Designing a minibinder for an archaeal Roadblock/LAMTOR2 domain protein

The target is a Roadblock/LAMTOR2 domain-containing protein from unclassified Euryarchaeota, possibly one domain of it.

Target sequence: MITCREPLNKRGPDGTCWMPTAVGELNRILRDFNAKYRASLSAVVSRSGVPIAWALPADARVDNLATLSATILGASEVIYSGLNQDPPKRVIVEAEKGTLIATGVGPKSFLVAMVTGKLDTVTSGLEAAANSIRHVLQGQG

Starting minibinder: NLSDKEVAEIANDLLKFLKEAIEYADQNDDDDDDEKQVDQMIKAYLKVMKKLGPYNKKIAEEIIPLMKKEYAEFKNRRKIKKEKKKQ

Structure prediction before any mutation:
Amino acid sequence: MITCREPLNKRGPDGTCWMPTAVGELNRILRDFNAKYRASLSAVVSRSGVPIAWALPADARVDNLATLSATILGASEVIYSGLNQDPPKRVIVEAEKGTLIATGVGPKSFLVAMVTGKLDTVTSGLEAAANSIRHVLQGQG
Amino acid sequence: NLSDKEVAEIANDLLKFLKEAIEYADQNDDDDDDEKQVDQMIKAYLKVMKKLGPYNKKIAEEIIPLMKKEYAEFKNRRKIKKEKKKQ
């Protein structure tokens, strides 16, 4: 049996370690991304379209975003698989008032964001956030 | 469409994610954004569970009440914490 050697404020009453949960940490990563890159929304979604974590306006329909973005990414991956090519690095959908970007963060989930900044700057920031998310999800394994 | 096993996996994952978000929010008791996130999460997750119910009534009957209980207890703990801060 492994006992916790962390300080008292990080130990549960039974002596096991208290750790921030993956979902809470994902939510914080997404909020920080939105603030830094002026994203109107971001989310971590299962590839089956289940929302896991998000930073969205209060009136946004996270269930619709999760389902539709999973469909867009999944269809893109099927196209590349049908061409015997590696999966796409990311999907980018450009529109006048914002750009939707989706990229995988593991075999079962992906990151999606709606952004307005310069594409090369935002893409770098998105990949940094995706790497942080991958670390959090791998730590759950 | 969805197998009984797939429905059970989704439902259990949703309960786990909800509990994780609640636990995180409880540890950051001054952060209203964490509470708002839990509020949004329960709404989204109950919608998913209602869509899953026709595929596996047992899971819906077991998991939906657990989600509601976890959320109700969380909201009560936040209410008590906010009242203590005002004092």

Every structure here is computed, and every binding outcome comes from a prediction about the interface, not from a measurement.

Q: What does E23R/Y45F do to the starting design, the first reference?

A: It is predicted to diminish binding. The variant reverses a charge on the binder's first helix and removes a hydroxyl from its second. Neither it nor the reference has a reliable placement on the target, so contacts cannot explain the result.

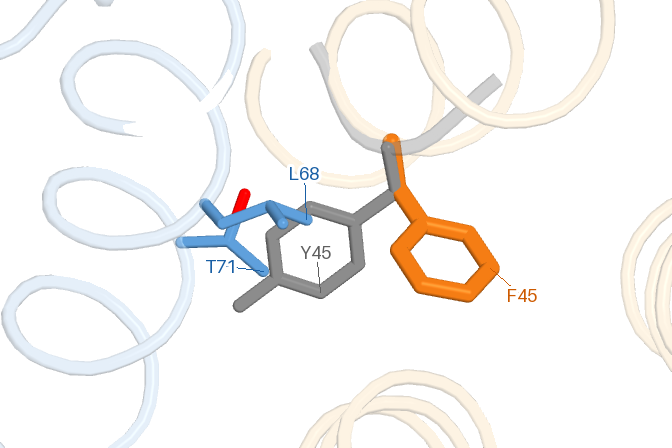
Y45F near target Leu68 and Thr71, with the old binder laid onto the new pose; in close-ups, old side chains are gray, new ones orange and target residues blue. Throughout, dashed lines are the polar contacts of just the one model drawn; the text counts only contacts that most of the models share.

Q: How does F17G/Y45I fare?

A: This pair is also predicted to diminish binding. Each binder helix loses an aromatic ring, and glycine tends to destabilize helices. The pose remains uncertain, and the two effects cannot be separated.

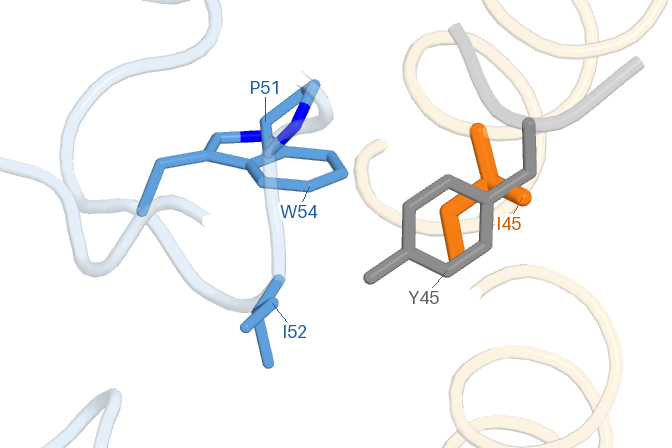
Y45I with target Pro51, Ile52 and Trp54.

Q: What about D13E?

A: Predicted binding is essentially unchanged, and the reference stays. The side chain on the binder's first helix grows by one carbon and keeps its charge, with no dependable pose before or after.

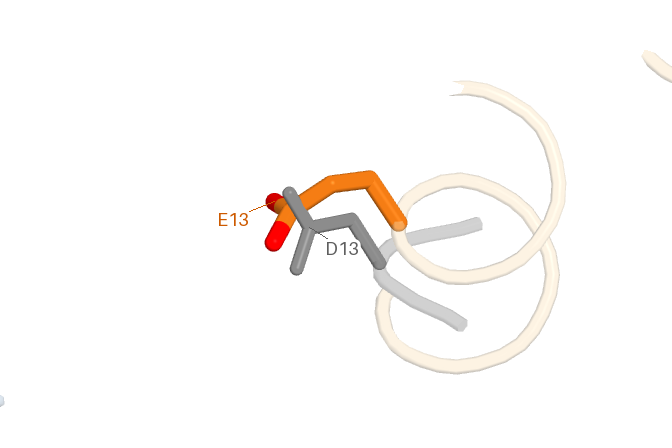
D13E, with no target residue close enough to draw.

Q: What comes of Q37M/Y45W?

A: The changes are predicted to diminish binding. On the binder's second helix, an amide becomes nonpolar and a ring grows larger, but the model still cannot settle on an interface. Every variant so far that replaces Tyr45 has lost ground, always in company with another change.

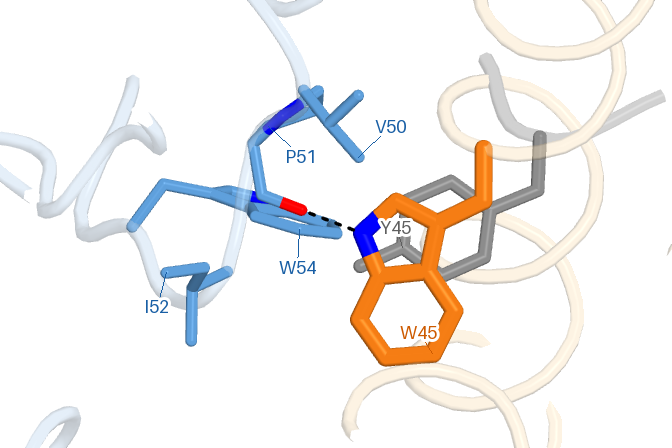
Y45W with target Val50, Pro51, Ile52 and Trp54.

Q: How does E23Q/Y24I compare with the reference?

A: It is predicted to diminish binding. The binder's first helix gives up a negative charge and trades a ring for a branched, nonpolar side chain. There are no trustworthy contacts to say which matters.

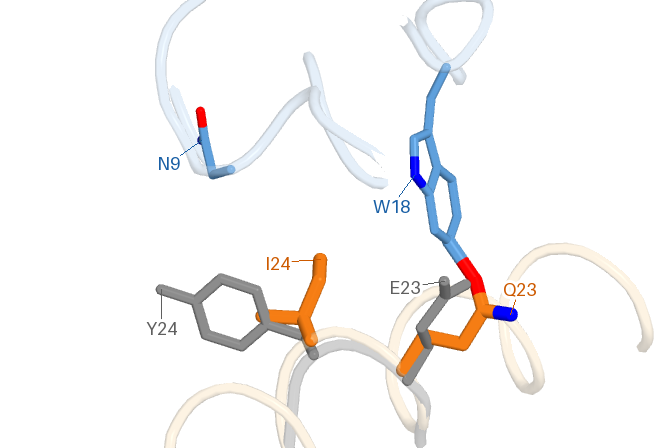
E23Q/Y24I near target Asn9 and Trp18, with the old binder laid onto the new pose.

Q: And Y24E/Q37L?

A: Predicted binding stays about level, so neither change is kept. The first helix gains an acid and the second loses an amide, while the placement stays unresolved. The changes could each be neutral, or they could offset one another.

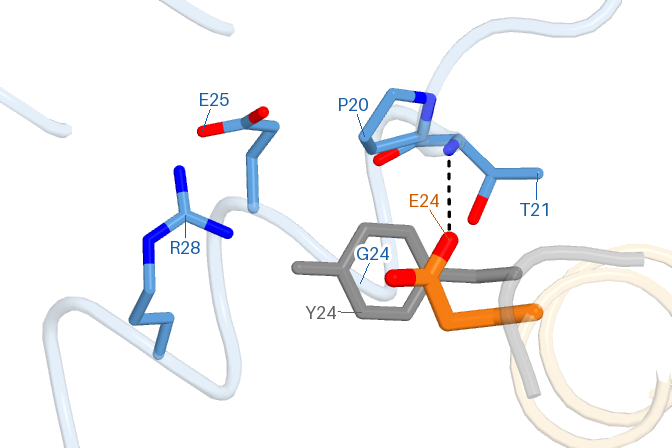
Y24E with target Pro20, Thr21, Gly24, Glu25 and Arg28.

Q: What is the effect of F17Q?

A: It is predicted to diminish binding. With no reliable pose, no lost contact can be named. Since this change stands alone, however, it suggests that binder position 17 prefers a hydrophobic ring to a polar amide.

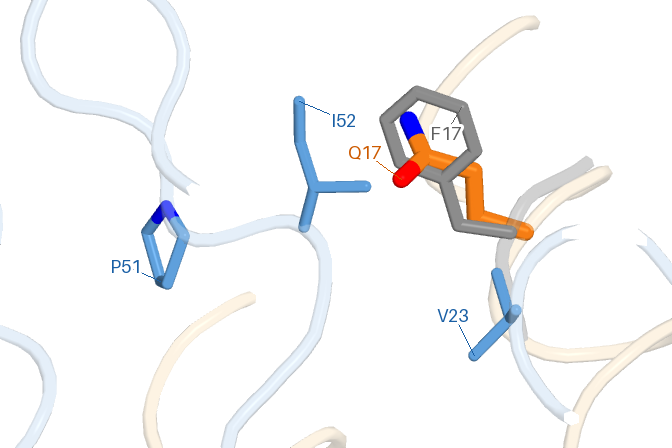
F17Q with target Val23, Pro51 and Ile52.

Q: What happens with Y24D?

A: It is predicted to boost binding greatly, and this variant becomes the reference. The binder now takes a definite position, with its Asp24 resting against Gly24 in a target helix. Glycine has no side chain, so a neighbouring helix can approach closely, and a short aspartate plausibly fits there better than tyrosine, isoleucine or glutamate.

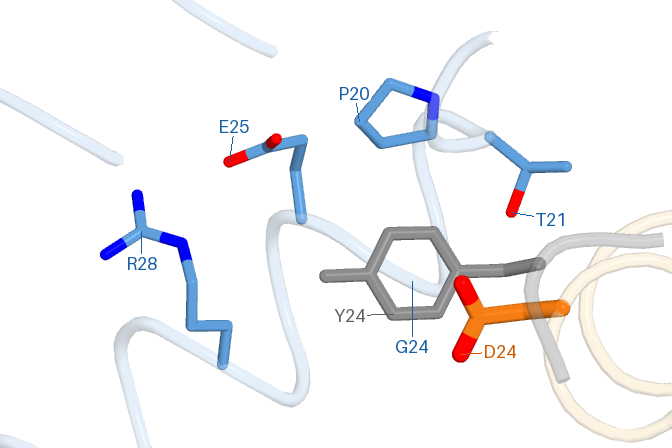
Y24D with target Pro20, Thr21, Gly24, Glu25 and Arg28.

Q: What does M41H/V48M do?

A: The pair is predicted to boost binding, and both changes are carried forward. On the binder's second helix, Met41 simply lay against target Trp54. His41 keeps that contact and adds hydrogen bonds to target Asn27 and the Trp54 backbone, as its polar ring allows. Binder Val48 only grazed target Val50, whereas the longer Met48 reaches target Pro51.

Elsewhere, binder Ile10 meets target Val50, Glu20 bonds to the backbone of target Ala22, and Asp24 forms a salt bridge with target Arg28. In exchange, binder Asp34 loses its salt bridge to target Arg31, and Gln37 its bonds to target Asn27 and the Trp54 backbone. Neither change can be credited alone.

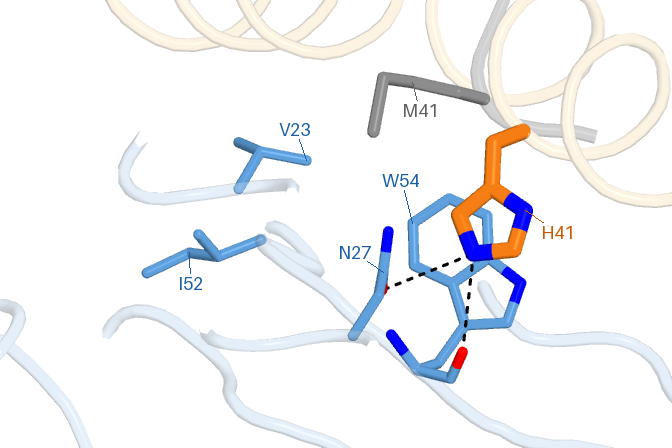
M41H with target Val23, Asn27, Ile52 and Trp54.

Q: How does D13E fare on this reference?

A: Here it is predicted to diminish binding sharply. Binder Asp13 had no steady partner, while Glu13 hydrogen-bonds to target Ser46, and binder His41 gains a bond to target Trp54. But binder Phe17 leaves target Val23, and Glu20 loses its bonds to the backbone of target Ala22 and Val23. The longer side chain may unseat the first helix, a cost that would not have shown when the binder had no settled pose.

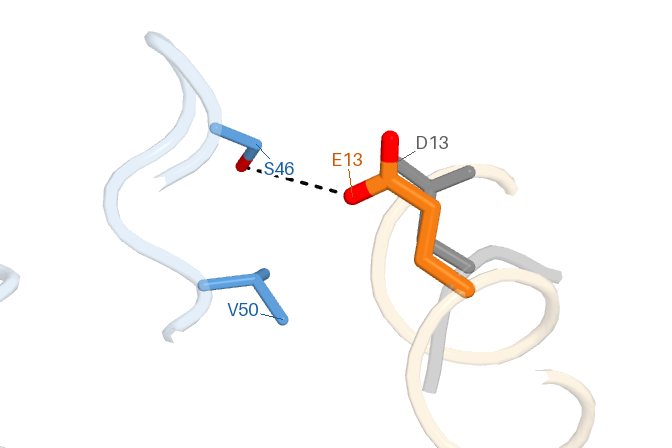
D13E with target Ser46 and Val50.

Q: What about E20N?

A: This change is predicted to diminish binding by a wide margin. Binder Glu20 lay against target Thr21 and Val23, bonding to Thr21 through its own backbone and also to the backbone of Ala22 and Val23. Asn20 only rests on target Pro20. The pose shifts: binder Tyr45 meets target Val50, but Glu23 leaves target Thr21, and Asp24 loses both target Gly24 and Arg28. A carboxylate suits the exposed backbone NH groups at the start of a helix, and the shorter, neutral asparagine probably cannot fill that role.

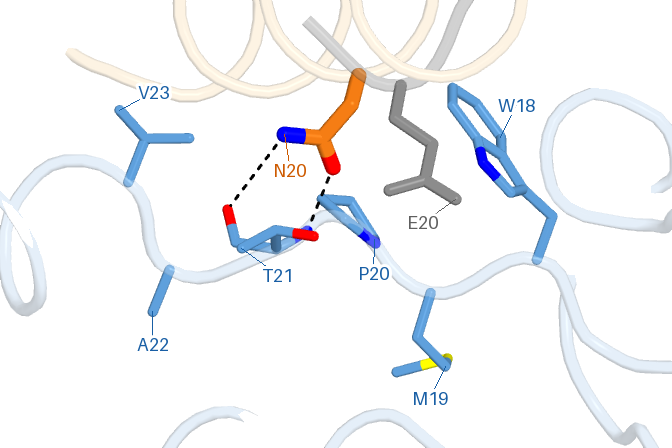
E20N with target Pro20, Thr21, Ala22 and Val23.

Q: What does E9K/F17Y/K47R bring?

A: Together they are predicted to boost binding, making this the new reference. Binder position 9 has no steady target contact with either charge. Tyr17 covers target Val23 and Ile52, as phenylalanine did. Arg47 keeps lysine's salt bridge to target Asp63 and now also lies against Asp63 and Arg61, although the like charge of Arg61 remains close.

Binder Asp34 regains target Arg31, and Gln37 bonds to and rests against target Asn27. Binder Leu14 loses its packing with target Val50, and His41 its bond to the Trp54 backbone. Arginine's broad, flat end may help, but no variant isolates it.

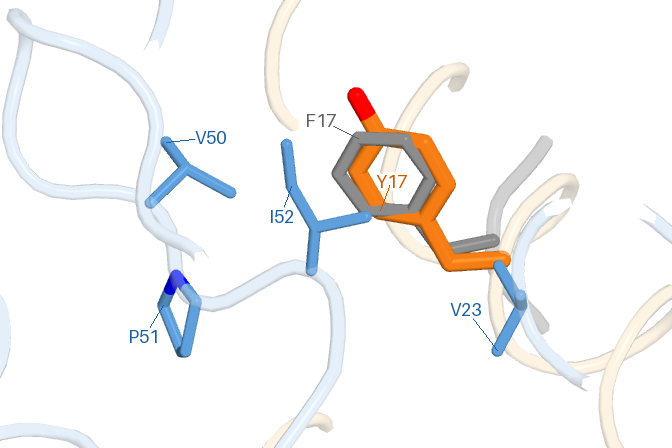
F17Y with target Val23, Val50, Pro51 and Ile52.

Q: What is the result of Q37F?

A: It is predicted to diminish binding, so glutamine stays. Binder Gln37 hydrogen-bonded to target Asn27, Arg31 and the Trp54 backbone. Phe37 sits against target Val23, Asn27 and Ala53 but cannot make those bonds. Binder His41 loses target Asn27 while gaining the Ile52 backbone, and Asp34 loses its salt bridge. In this pose, extra nonpolar contact apparently does not repay the broken polar network.

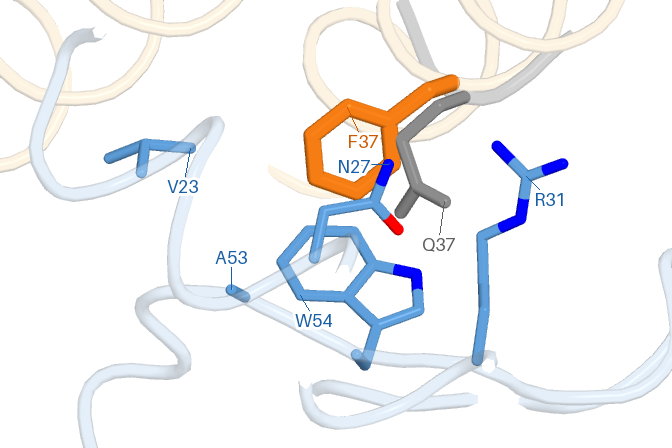
Q37F with target Val23, Asn27, Arg31, Ala53 and Trp54.

Q: How does E20D/D34L/Y45F turn out?

A: It is predicted to diminish binding severely, and the binder no longer has a reliable pose. Asp20 keeps the charge but may be too short to reach the backbone of target Ala22 and Val23. Leu34 cannot form a salt bridge with target Arg31. Phe45 lacks the hydroxyl with which binder Tyr45, lying against target Trp54, can bond to the Pro51 backbone. Any of these could contribute.

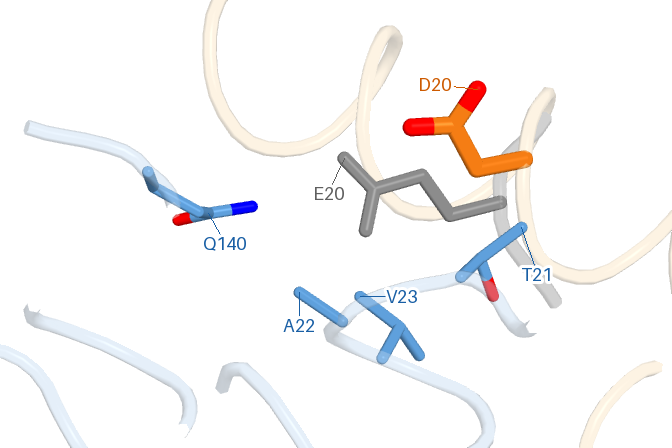
E20D near target Thr21, Ala22, Val23 and Gln140, with the variant laid onto the earlier design's pose.

Q: What does D13E do on the updated reference?

A: Again it is predicted to diminish binding greatly. Where binder Asp13 made no lasting contact, Glu13 just brushes target Ser46, Ser48 and Val50. Binder Leu14 regains Val50, but hydrogen bonds disappear from Glu20 to the target's Ala22 backbone, from Gln37 to Asn27 and from Gln40 to Trp54. The repeated loss at Glu20 supports the idea that the extra length disturbs how the binder sits.

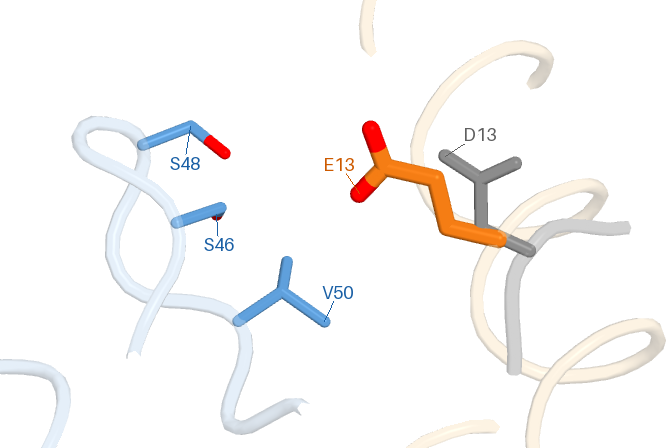
D13E with target Ser46, Ser48 and Val50.

Q: What about L14P/D24E/R47Q?

A: This variant is predicted to diminish binding steeply, and its placement becomes uncertain. Binder Leu14 only skimmed target Val50, but proline there is likely to disrupt the first helix. Glu24 lengthens the side chain that fitted against target Gly24 and paired with Arg28. Gln47 lacks the charge for a salt bridge with target Asp63. Their separate costs are unknown.

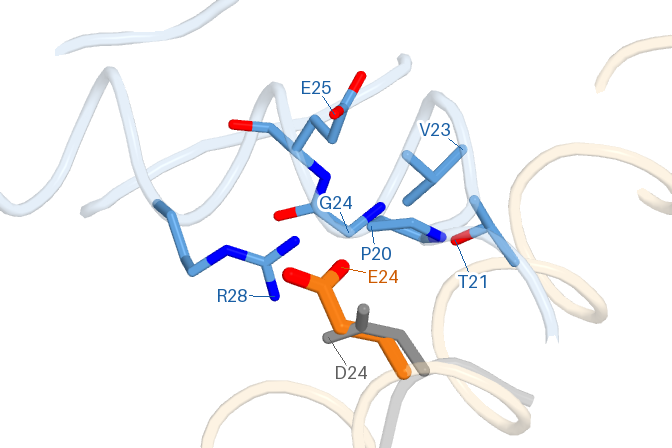
D24E near target Thr21, Val23, Gly24, Glu25 and Arg28, with the variant laid onto the earlier design's pose.

Q: What happens when D13E/Q37F are combined?

A: The combination is predicted to diminish binding greatly. Binder Glu13 again makes only glancing contact with target Ser46, Ser48 and Val50, while Phe37 trades glutamine's hydrogen bonds for packing against target Val23 and Asn27. Binder Leu14 meets Val50, and His41 loses its bond to Asn27. Each change was unfavorable alone on this reference, D13E more so, and neither rescues the other.

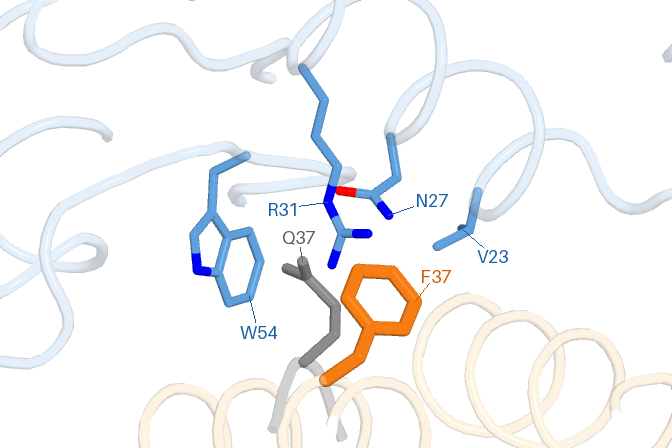
Q37F with target Val23, Asn27, Arg31 and Trp54.

Q: How does K16Y fare?

A: It is predicted to diminish binding. Binder Lys16 was in faint contact with target Gln140, and Tyr16 finds no steady partner. The pose shifts, bringing binder Leu14 to target Val50, Glu20 to Pro20, and Asp24 into a bond with the Gly24 backbone. Meanwhile binder Ile10 leaves Val50, Tyr17 leaves Val23, and the Glu20 backbone loses Thr21. These losses may account for the result, though the contacts do not show why tyrosine moves the binder.

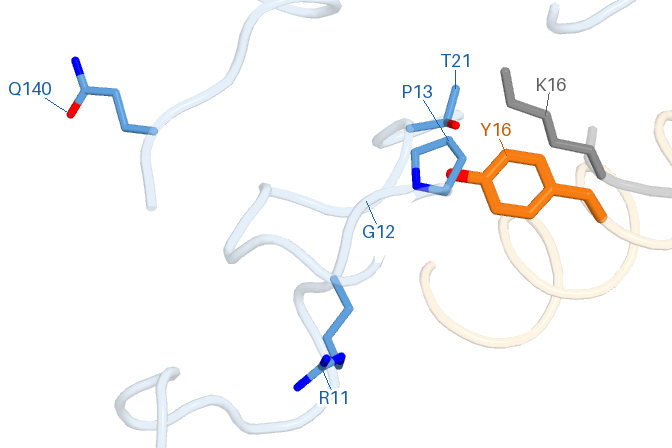
K16Y with target Arg11, Gly12, Pro13, Thr21 and Gln140.

Q: Which design is best overall?

A: It is the reference reached with E9K/F17Y/K47R, which also carries Y24D and M41H/V48M. These changes are predicted to boost binding greatly over the start, and the modelled interface is confident.

Final minibinder: NLSDKEVAKIANDLLKYLKEAIEDADQNDDDDDDEKQVDQHIKAYLRMMKKLGPYNKKIAEEIIPLMKKEYAEFKNRRKIKKEKKKQ

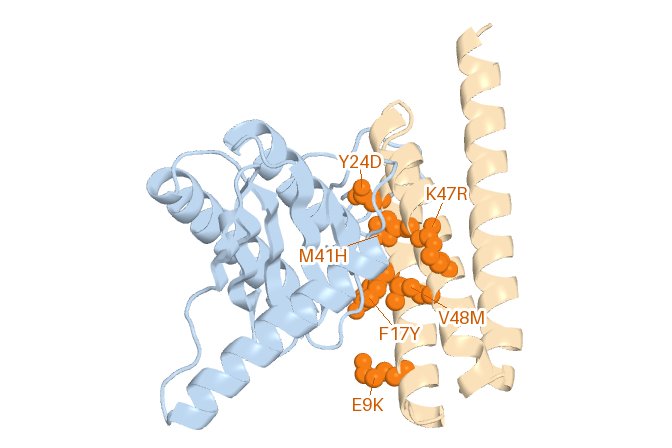
The whole final complex, with the target pale blue, the binder pale orange and side chains that differ from the start as orange spheres.

Q: What does this target want from a binder?

A: On the binder's first helix, the predictions favor a short acid, Asp24, against target Gly24 and Arg28, and the longer Glu20 reaching the backbone of target Ala22 and Val23. These positions have the clearest support from single changes. Position 17 suits an aromatic ring over target Val23 and Ile52. Binder Ile10, Glu23 and Gln27 add contacts with target Val50, Thr21 and Trp18, respectively.

On the second helix, the predictions favor hydrogen-bonding side chains around target Asn27 and Trp54: Gln37, His41 and Tyr45, which also bonds to the Pro51 backbone. Binder Gln40 and Ala44 help cover Trp54, and the nonpolar Met48 lies over target Val50 and Pro51. Opposite charges complete the interface, with binder Asp34 facing target Arg31, and Arg47 and Lys51 facing target Asp63. Apart from Gln37, these preferences rest on combined changes or modelled contacts alone.

The predictions argue against bulk at binder position 24, shortening Glu20, putting glutamine at 17, replacing Gln37 with phenylalanine and, less conclusively, giving up Tyr45 or putting proline in the first helix. They also favor keeping Asp13 and Lys16, where a larger side chain can disturb the interface even though the original residue has little or no contact with the target.